Q: The target is glutamyl-tRNA amidotransferase from the Microgenomates group.

Target sequence: MLKNNLQKQAQDAMRSGDSVRVSTLRLLSSALHNEEIAKQRDLTEEEEVAIIRRQIKQRQEAIEALRFAQDKLTSSSSADLVMRVEKEGQEAEILKKLLPEQMGEAELNEIVNNVVGELGVSEFGRVMGEVMKRVGGKADGKVVVEIVQKRLSTKH

Starting minibinder: MDDDDEDMEELRRLLRSIAYRSGDPDFMIFWPAFNVAHAKGNNKALRILYRAFLREFDDHRRRP

Predicted complex (target, then binder):
Amino acid sequence: MLKNNLQKQAQDAMRSGDSVRVSTLRLLSSALHNEEIAKQRDLTEEEEVAIIRRQIKQRQEAIEALRFAQDKLTSSSSADLVMRVEKEGQEAEILKKLLPEQMGEAELNEIVNNVVGELGVSEFGRVMGEVMKRVGGKADGKVVVEIVQKRLSTKH
Amino acid sequence: MDDDDEDMEELRRLLRSIAYRSGDPDFMIFWPAFNVAHAKGNNKALRILYRAFLREFDDHRRRP
């Protein structure tokens, strides 16, 4: 799965001297491995994507915290933080490129409409569960939640 | 005693010890940021910065 591809990508990055990419891919591979051990099984694609999205979020949060501190510091201390913010951004972009190609809004809405039509009058959780099966890792869960909530609340 | 406050104080001691002994610019980058977050009482930022520091510290040990 993704884990096997990461080993090759990390080796390629090592040969090209891309140390930021090597570091990023090794941390991701470790996180995937730890989760597999905890679950005592291979991960689904959805679970792999969730871990990737969590690592992206962690780096985005670090950027915000570093920029908060940067605004309060002298120019010399600020320059060091700028370089760290750039590194965090580079790592986040590397991780984003590992995400599967994402569905467009039109395709996602069509899936949601089909599920609602098939299930009839159903609760949010049942609709959400079936939609997530069909989208797999190709849509952000937050986006799907918003679309399903909107569809169920506007059926007037 | 609030466990969250004890954890944050222990974190500050650890980071001060590392900063003092290390002198490594990569680790020293976080020290001013920790001080700002602490002075502003921003515990959320402290935890975020600590997690980012641990990621860098752990990666540094794995290198040749």

All structures and outcomes here are computed predictions, not measurements.

The first candidate makes substitutions N42Q and I48K in the binder, whose Asn42 grazes target Phe68 and whose Ile48 rests against target Glu61, Ala62 and Ala65. Does it stick better?

A: No, predicted binding is worse, with no reliable placement. Lysine may suit the small alanine patch poorly, though the two substitutions are not separated.

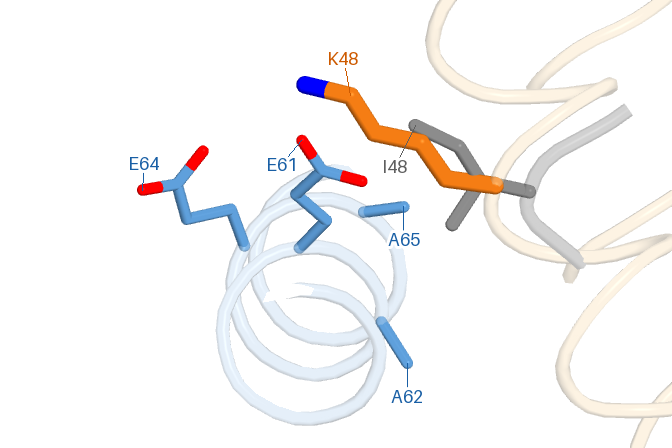
I48K is shown with the old side chain gray, the new one orange, and target Glu61, Ala62, Glu64 and Ala65 blue. Here and below, any dashes link polar atoms that lie close in one sampled model; the description keeps to bonds found in a majority of the models.

Q: Do N42H, E56L and D59Q improve or worsen binding? Besides loop residue 42, they alter the binder's third helix, where Glu56 forms salt bridges with target Arg84 and Lys87, and Asp59 hydrogen-bonds to target Ser23.

A: Neither; the prediction is neutral, so the parent sequence stays. Binder His42 meets target Phe68, Leu56 meets target Arg84, and Gln59 meets target Ser23 and Leu27. Packing may offset the lost polar bonds.

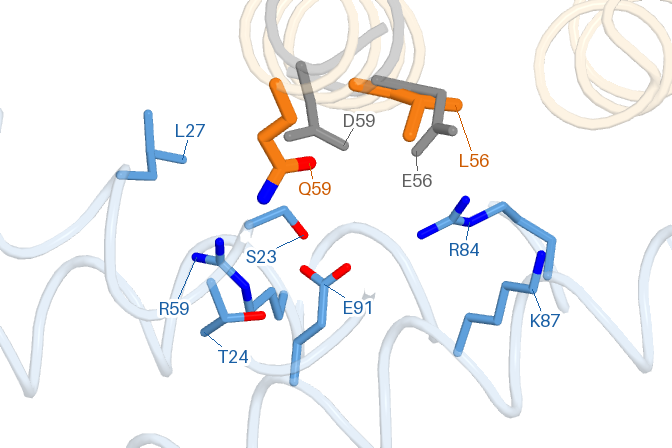
D59Q and E56L appear with target Ser23, Leu27, Arg84 and Lys87.

Q: Binder Phe30, in the second helix, lies against target Leu66 and Arg84. Is F30R with N42S stronger, weaker or unchanged?

A: Much weaker in the prediction, with no dependable pose. Arginine would plausibly put positive charge beside target Arg84 while sacrificing hydrophobic contact.

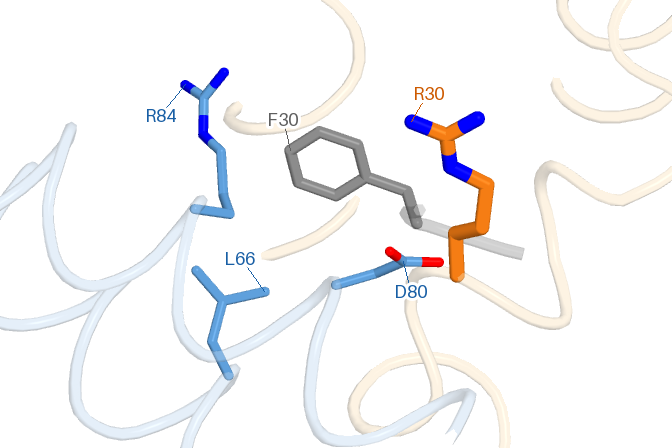
F30R is overlaid on the parent pose beside target Leu66, Asp80 and Arg84.

Q: Are D58L and D59A likely to make it stickier? Binder Asp58 has no steady partner, while Asp59 bonds to target Ser23.

A: Yes, it is predicted to be stickier and becomes the parent sequence. Binder Ala59 touches target Leu27, while Leu58 makes no lasting contact. Shedding two charges near a hydrophobic residue may help.

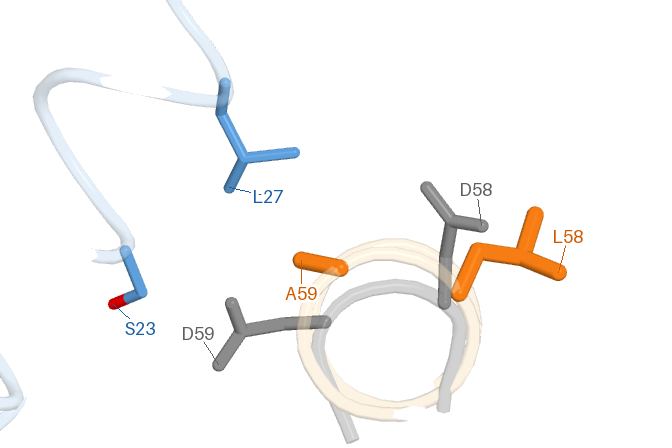
D59A and D58L appear with target Ser23 and Leu27.

Q: Binder Asn42 now touches target Phe68. Binder Arg55 lies against target Leu27 and the like-charged Arg59, and pairs with target Glu88 and Glu91. Do N42H and R55M help?

A: No, predicted binding is far worse, without a convincing complex. N42H is tolerated in an earlier candidate, so the lost salt bridges are the likelier cause.

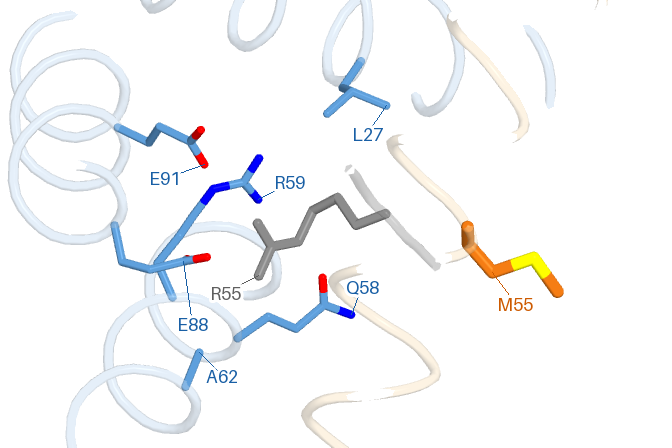
R55M is overlaid on the parent pose beside target Leu27, Arg59, Glu88 and Glu91.

Q: R55W and A59I replace that same arginine and the binder alanine touching target Leu27. Does binding improve or worsen?

A: It worsens sharply in the model, leaving the pose uncertain. Tryptophan cannot form arginine's salt bridges, and added bulk at either position may crowd the interface.

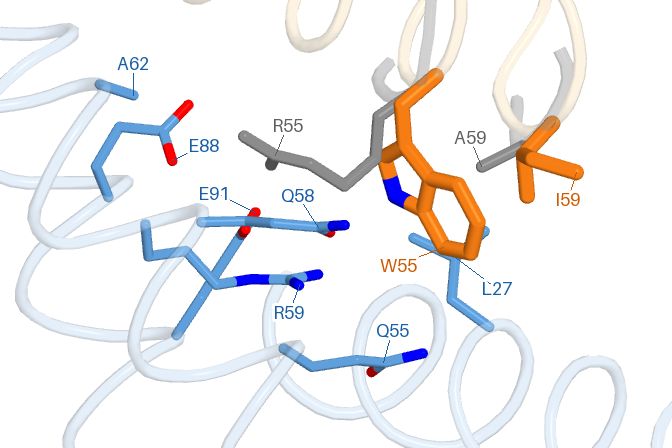
R55W and A59I are overlaid on the parent pose near target Leu27, Arg59, Glu88 and Glu91.

Q: Next, R55A comes with V36L and K40M. Binder Val36 contacts target Ala69, Lys72 and Leu73, and binder Lys40 contacts target Phe68 and Lys72. Stronger, weaker or no change?

A: Far weaker, as predicted, and no trustworthy arrangement emerges. Three different replacements of binder Arg55 now accompany large losses, which suggests its charge matters, although none is made alone.

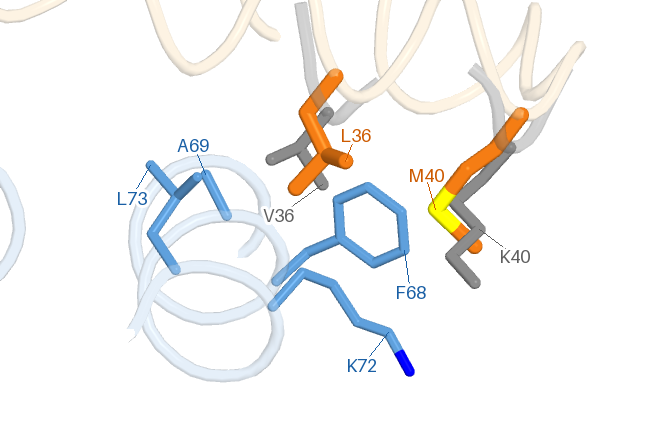
V36L and K40M appear with target Phe68, Ala69, Lys72 and Leu73.

Q: Would L15M and P32E make it stickier? Binder Leu15, in the first helix, has no steady target contact, and Pro32, in the second, touches target Leu73.

A: Yes, it is expected to be much stickier, and both substitutions carry forward. Binder Glu32 hydrogen-bonds to target Ser77, while Met15 remains unengaged. Binder Pro25 gains target Asp80, and binder Asp26 gains packing with target Arg84 and a salt bridge to target Lys87. Some packing with target Leu73 and Leu81 goes. Replacing proline may let the helix settle differently, but L15M could contribute too.

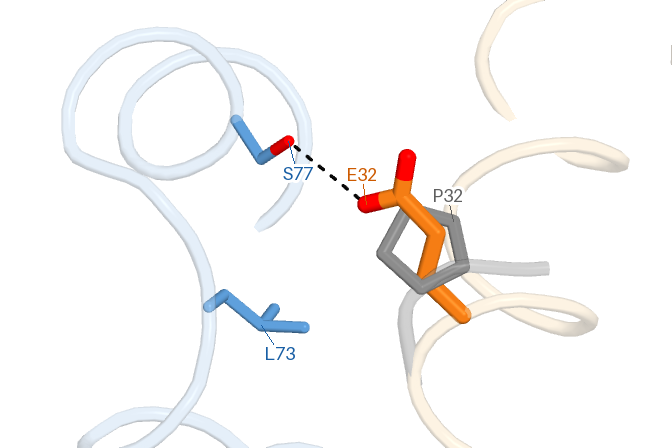
P32E appears with target Leu73 and Ser77.

Q: Do D26E, V36A and E56Q improve binding? Binder Asp26 pairs with target Arg84 and Lys87, Val36 touches target Ala69 and Lys72, and Glu56 pairs with target Arg84.

A: No, predicted binding is worse. Binder Glu26 and Ala36 keep those partners and Gln56 hydrogen-bonds to target Arg84 instead, while binder Pro25 loses target Asp80. These modest shifts do not clearly explain the decline.

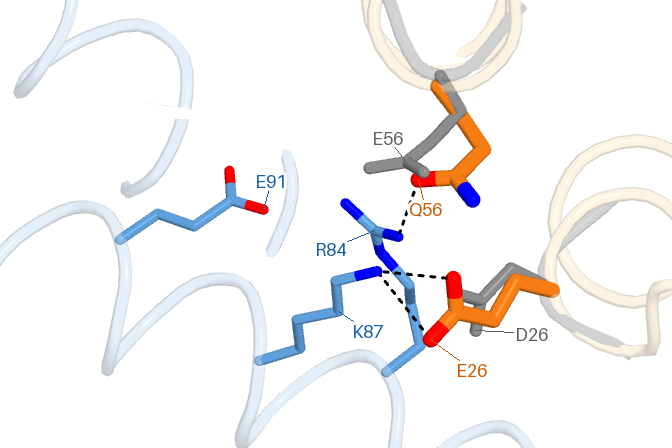
D26E and E56Q appear with target Arg84, Lys87 and Glu91.

Q: Do M28A and F30L help or hurt? Binder Met28 lacks a steady partner, and Phe30 still meets target Leu66 and Arg84.

A: Neither; they look neutral in the prediction and are not kept. Binder Ala28 stays unengaged and Leu30 only brushes those two residues, so the aromatic ring seems dispensable.

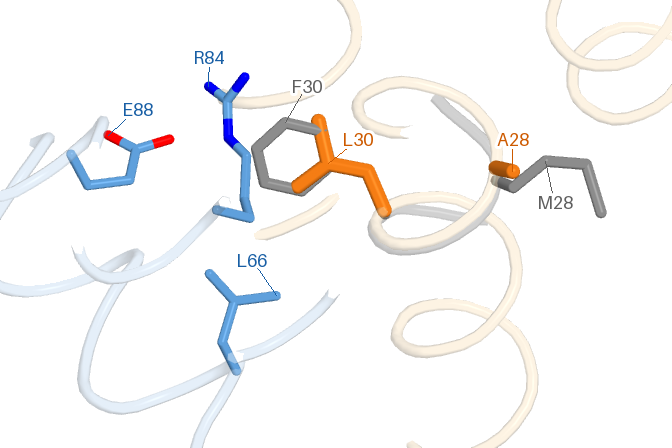
F30L and M28A appear with target Leu66, Arg84 and Glu88.

Q: F30L returns with I48A and R62L. Binder Ile48 covers target Glu61, Ala62 and Ala65, and binder Arg62 sits near target Arg26. Stronger, weaker or unchanged?

A: Stronger by prediction, making this the parent sequence. Binder Leu62 nestles against target Arg26 and Leu27, while Leu30 keeps only target Arg84 and Ala48 only target Glu61. Binder Ala45 gains target Ala65, Leu58 gains target Leu27, and Arg51 forms a salt bridge with target Glu61. Trading repulsion for packing is a plausible reason, though the smaller residue 48 may also help the helix settle.

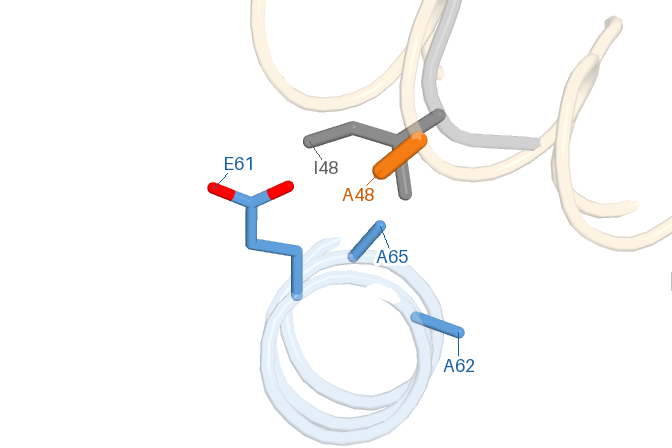
I48A appears with target Glu61, Ala62 and Ala65.

Q: Binder Ile29 touches target Asp80, Leu81 and Arg84, and binder Glu56 pairs with target Arg84 and Lys87. Is I29M with E56L likely to be stickier?

A: No, predicted binding is about unchanged. Binder Met29 also reaches target Leu66 and Ser77, but Leu56 forms no salt bridges and binder Asp26 loses its bridge to target Lys87. Gains and losses may cancel.

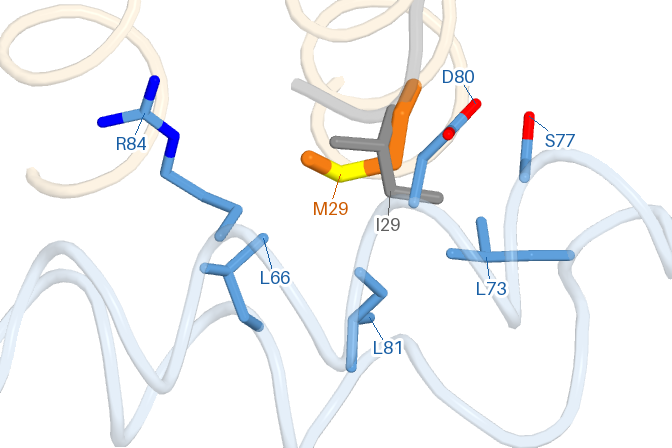
I29M appears with target Leu66, Ser77, Asp80, Leu81 and Arg84.

Q: Binder Ala37 skims target Phe68, and binder Ala48 touches target Glu61. Do A37R and A48R make it stick better?

A: No, modelled binding is far worse, with no settled pose. Either arginine could crowd the interface, and as with I48K, nearby target Glu61 seems insufficient to accommodate a long positive side chain.

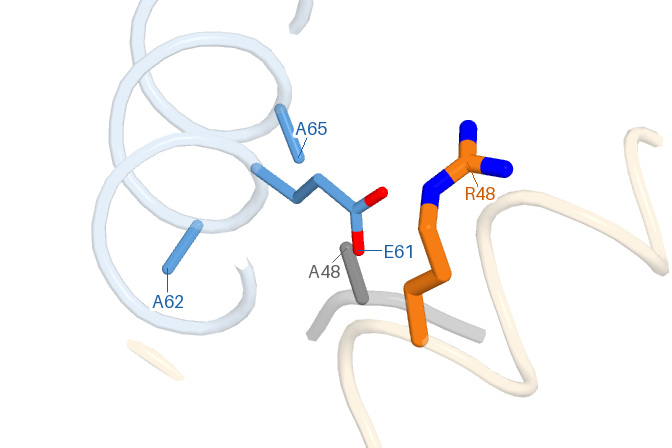
A48R is overlaid on the parent pose beside target Glu61, Ala62 and Ala65.

Q: Do E32S, K44V and A48V improve or worsen things? Binder Glu32 bonds to target Ser77, Lys44 grazes target Glu64, and Ala48 meets target Glu61.

A: Neither, according to the prediction. Binder Val48 adds target Ala62 and Ala65, but Ser32 merely brushes target Leu73, Val44 has no steady partner, and binder Arg51 loses its salt bridge. Position 48 apparently accepts a modest nonpolar group.

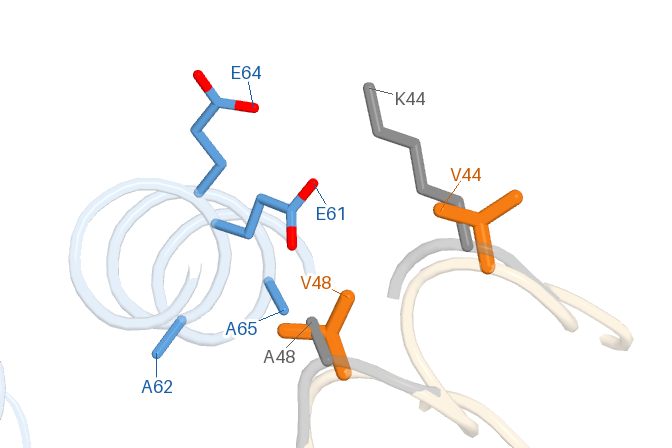
A48V and K44V appear with target Glu61, Ala62, Glu64 and Ala65.

Q: Is I29L with L49M stronger, weaker or the same? Binder Ile29 contacts target Asp80, Leu81 and Arg84, and binder Leu49 contacts target Ala65 and Leu66.

A: About the same in the model. Binder Leu29 trades target Asp80 for Leu66, Leu73 and Ser76, and binder Met49 adds target Ala62. Binder Glu32 shifts its bonding to target Thr74 and Ser75. Both substituted sites seem to tolerate similar hydrophobic residues.

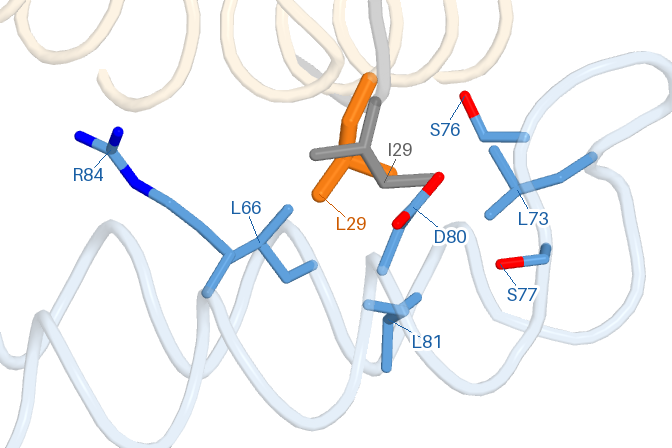
I29L appears with target Leu66, Leu73, Ser76, Leu81 and Arg84.

Q: Would V36A, L58E and R63A be stickier? Binder Val36 touches target Ala69 and Lys72, Leu58 touches target Leu27, and Arg63 skims target Arg26.

A: No, little change is predicted. The replacements keep those contacts, which may explain the tie, although binder Glu58 adds a hydrogen bond to target Ser30.

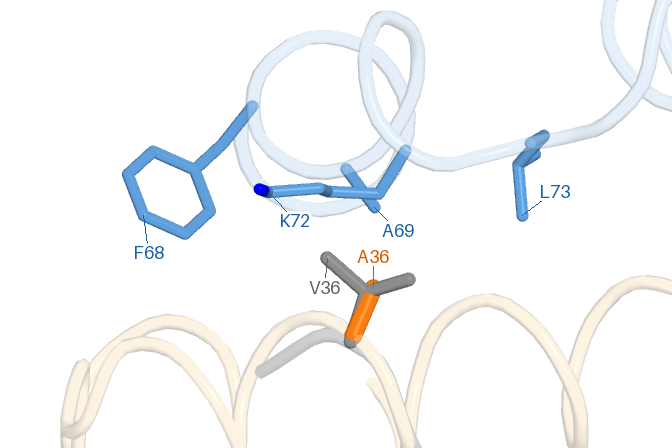
V36A appears with target Phe68, Ala69, Lys72 and Leu73.

Q: Do L30T, A48E and E56D improve binding? Binder Leu30 meets target Arg84, Ala48 meets target Glu61, and Glu56 pairs with target Arg84 and Lys87.

A: No, predicted binding falls steeply, and the placement is unreliable. Binder Glu48 might repel target Glu61, though polar Thr30 or shorter Asp56 could also contribute.

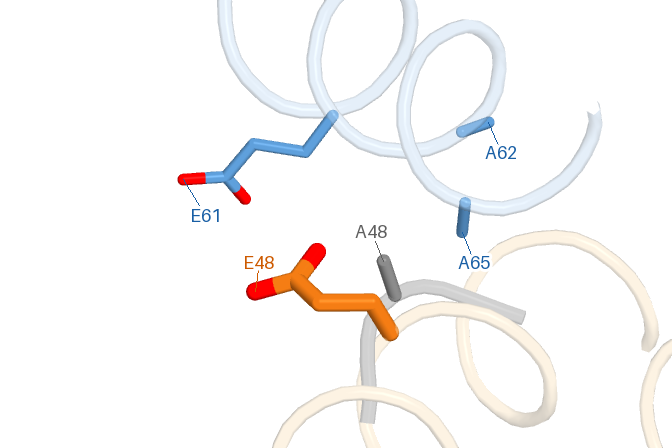
A48E is overlaid on the parent pose beside target Glu61, Ala62 and Ala65.

Q: Binder Asp26 pairs with target Arg84 and Lys87, and binder Leu49 rests on target Ala65 and Leu66. Do D26S and L49R help or hurt?

A: They hurt greatly in the prediction, which finds no credible pose. Losing salt bridges and pushing charge into a hydrophobic patch are both plausible causes.

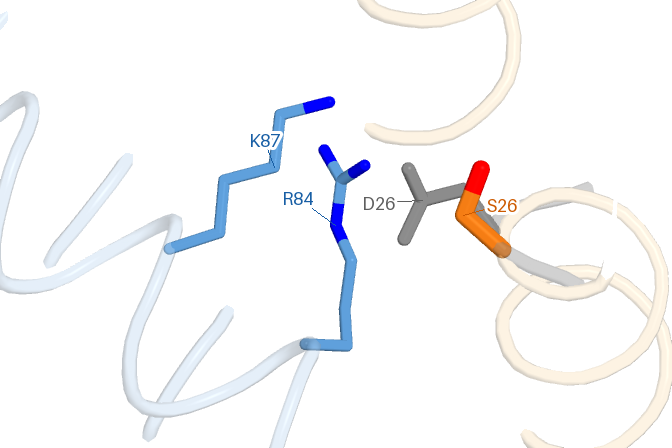
D26S is overlaid on the parent pose beside target Arg84 and Lys87.

Q: Binder Met1 has no steady partner, Asn42 touches target Phe68, and Ala52 grazes target Ala62, Arg84 and Glu88. With M1S, N42E and A52S, is it stronger, weaker or unchanged?

A: Essentially unchanged in the prediction. Binder Ser1 stays unengaged, Glu42 keeps target Phe68, and Ser52 hydrogen-bonds to target Arg84 and Glu88. Lost packing with target Arg26 and Leu27 may offset the new bonds.

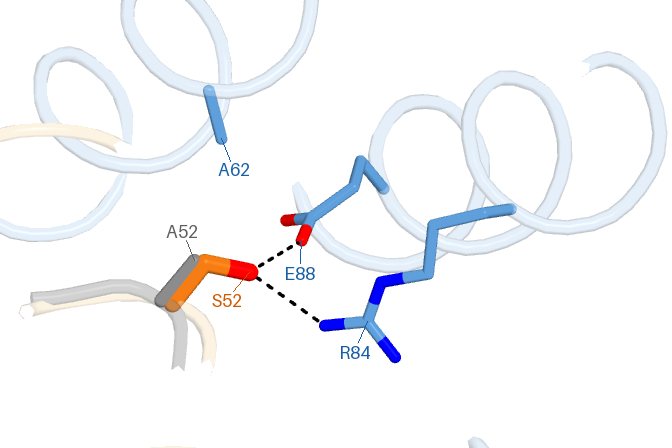
A52S appears with target Ala62, Arg84 and Glu88.

Q: Which design comes out best overall?

A: The one carrying L15M, F30L, P32E, I48A, D58L, D59A and R62L. It has a confidently modelled interface and is predicted to bind far better than the start.

Final sequence: MDDDDEDMEELRRLMRSIAYRSGDPDFMILWEAFNVAHAKGNNKALRALYRAFLREFLAHRLRP

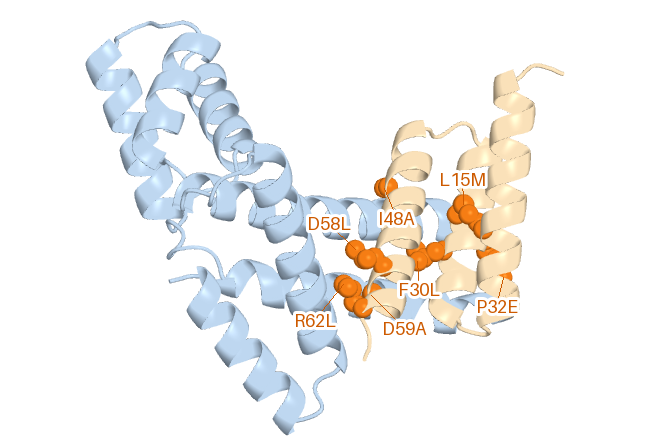
The final complex shows the target in pale blue and the binder in pale orange, with side chains that differ from the start as orange spheres.

Q: What does this target want from a binder?

A: The predictions favor matched charges around compact hydrophobic packing. They favor binder Arg55 facing target Glu88, and binder Asp26 facing target Arg84 and Lys87. Binder Glu56 serves that same basic pair but appears more replaceable. A polar residue in place of proline at binder position 32 seems to suit the region around target Ser77.

They also favor hydrophobic side chains at binder positions 29, 30 and 49, along target Ala65, Leu66, Leu81 and Arg84, and a compact nonpolar one at 48. Near target Arg26 and Leu27, the best design uses binder Leu58, Ala59 and Leu62, although position 58 tolerates glutamate.

The changes to avoid are removing binder Arg55, putting either charge at 48, putting arginine at 30 or 49, and possibly making 30 polar. Because every candidate combines substitutions, these preferences remain inferences.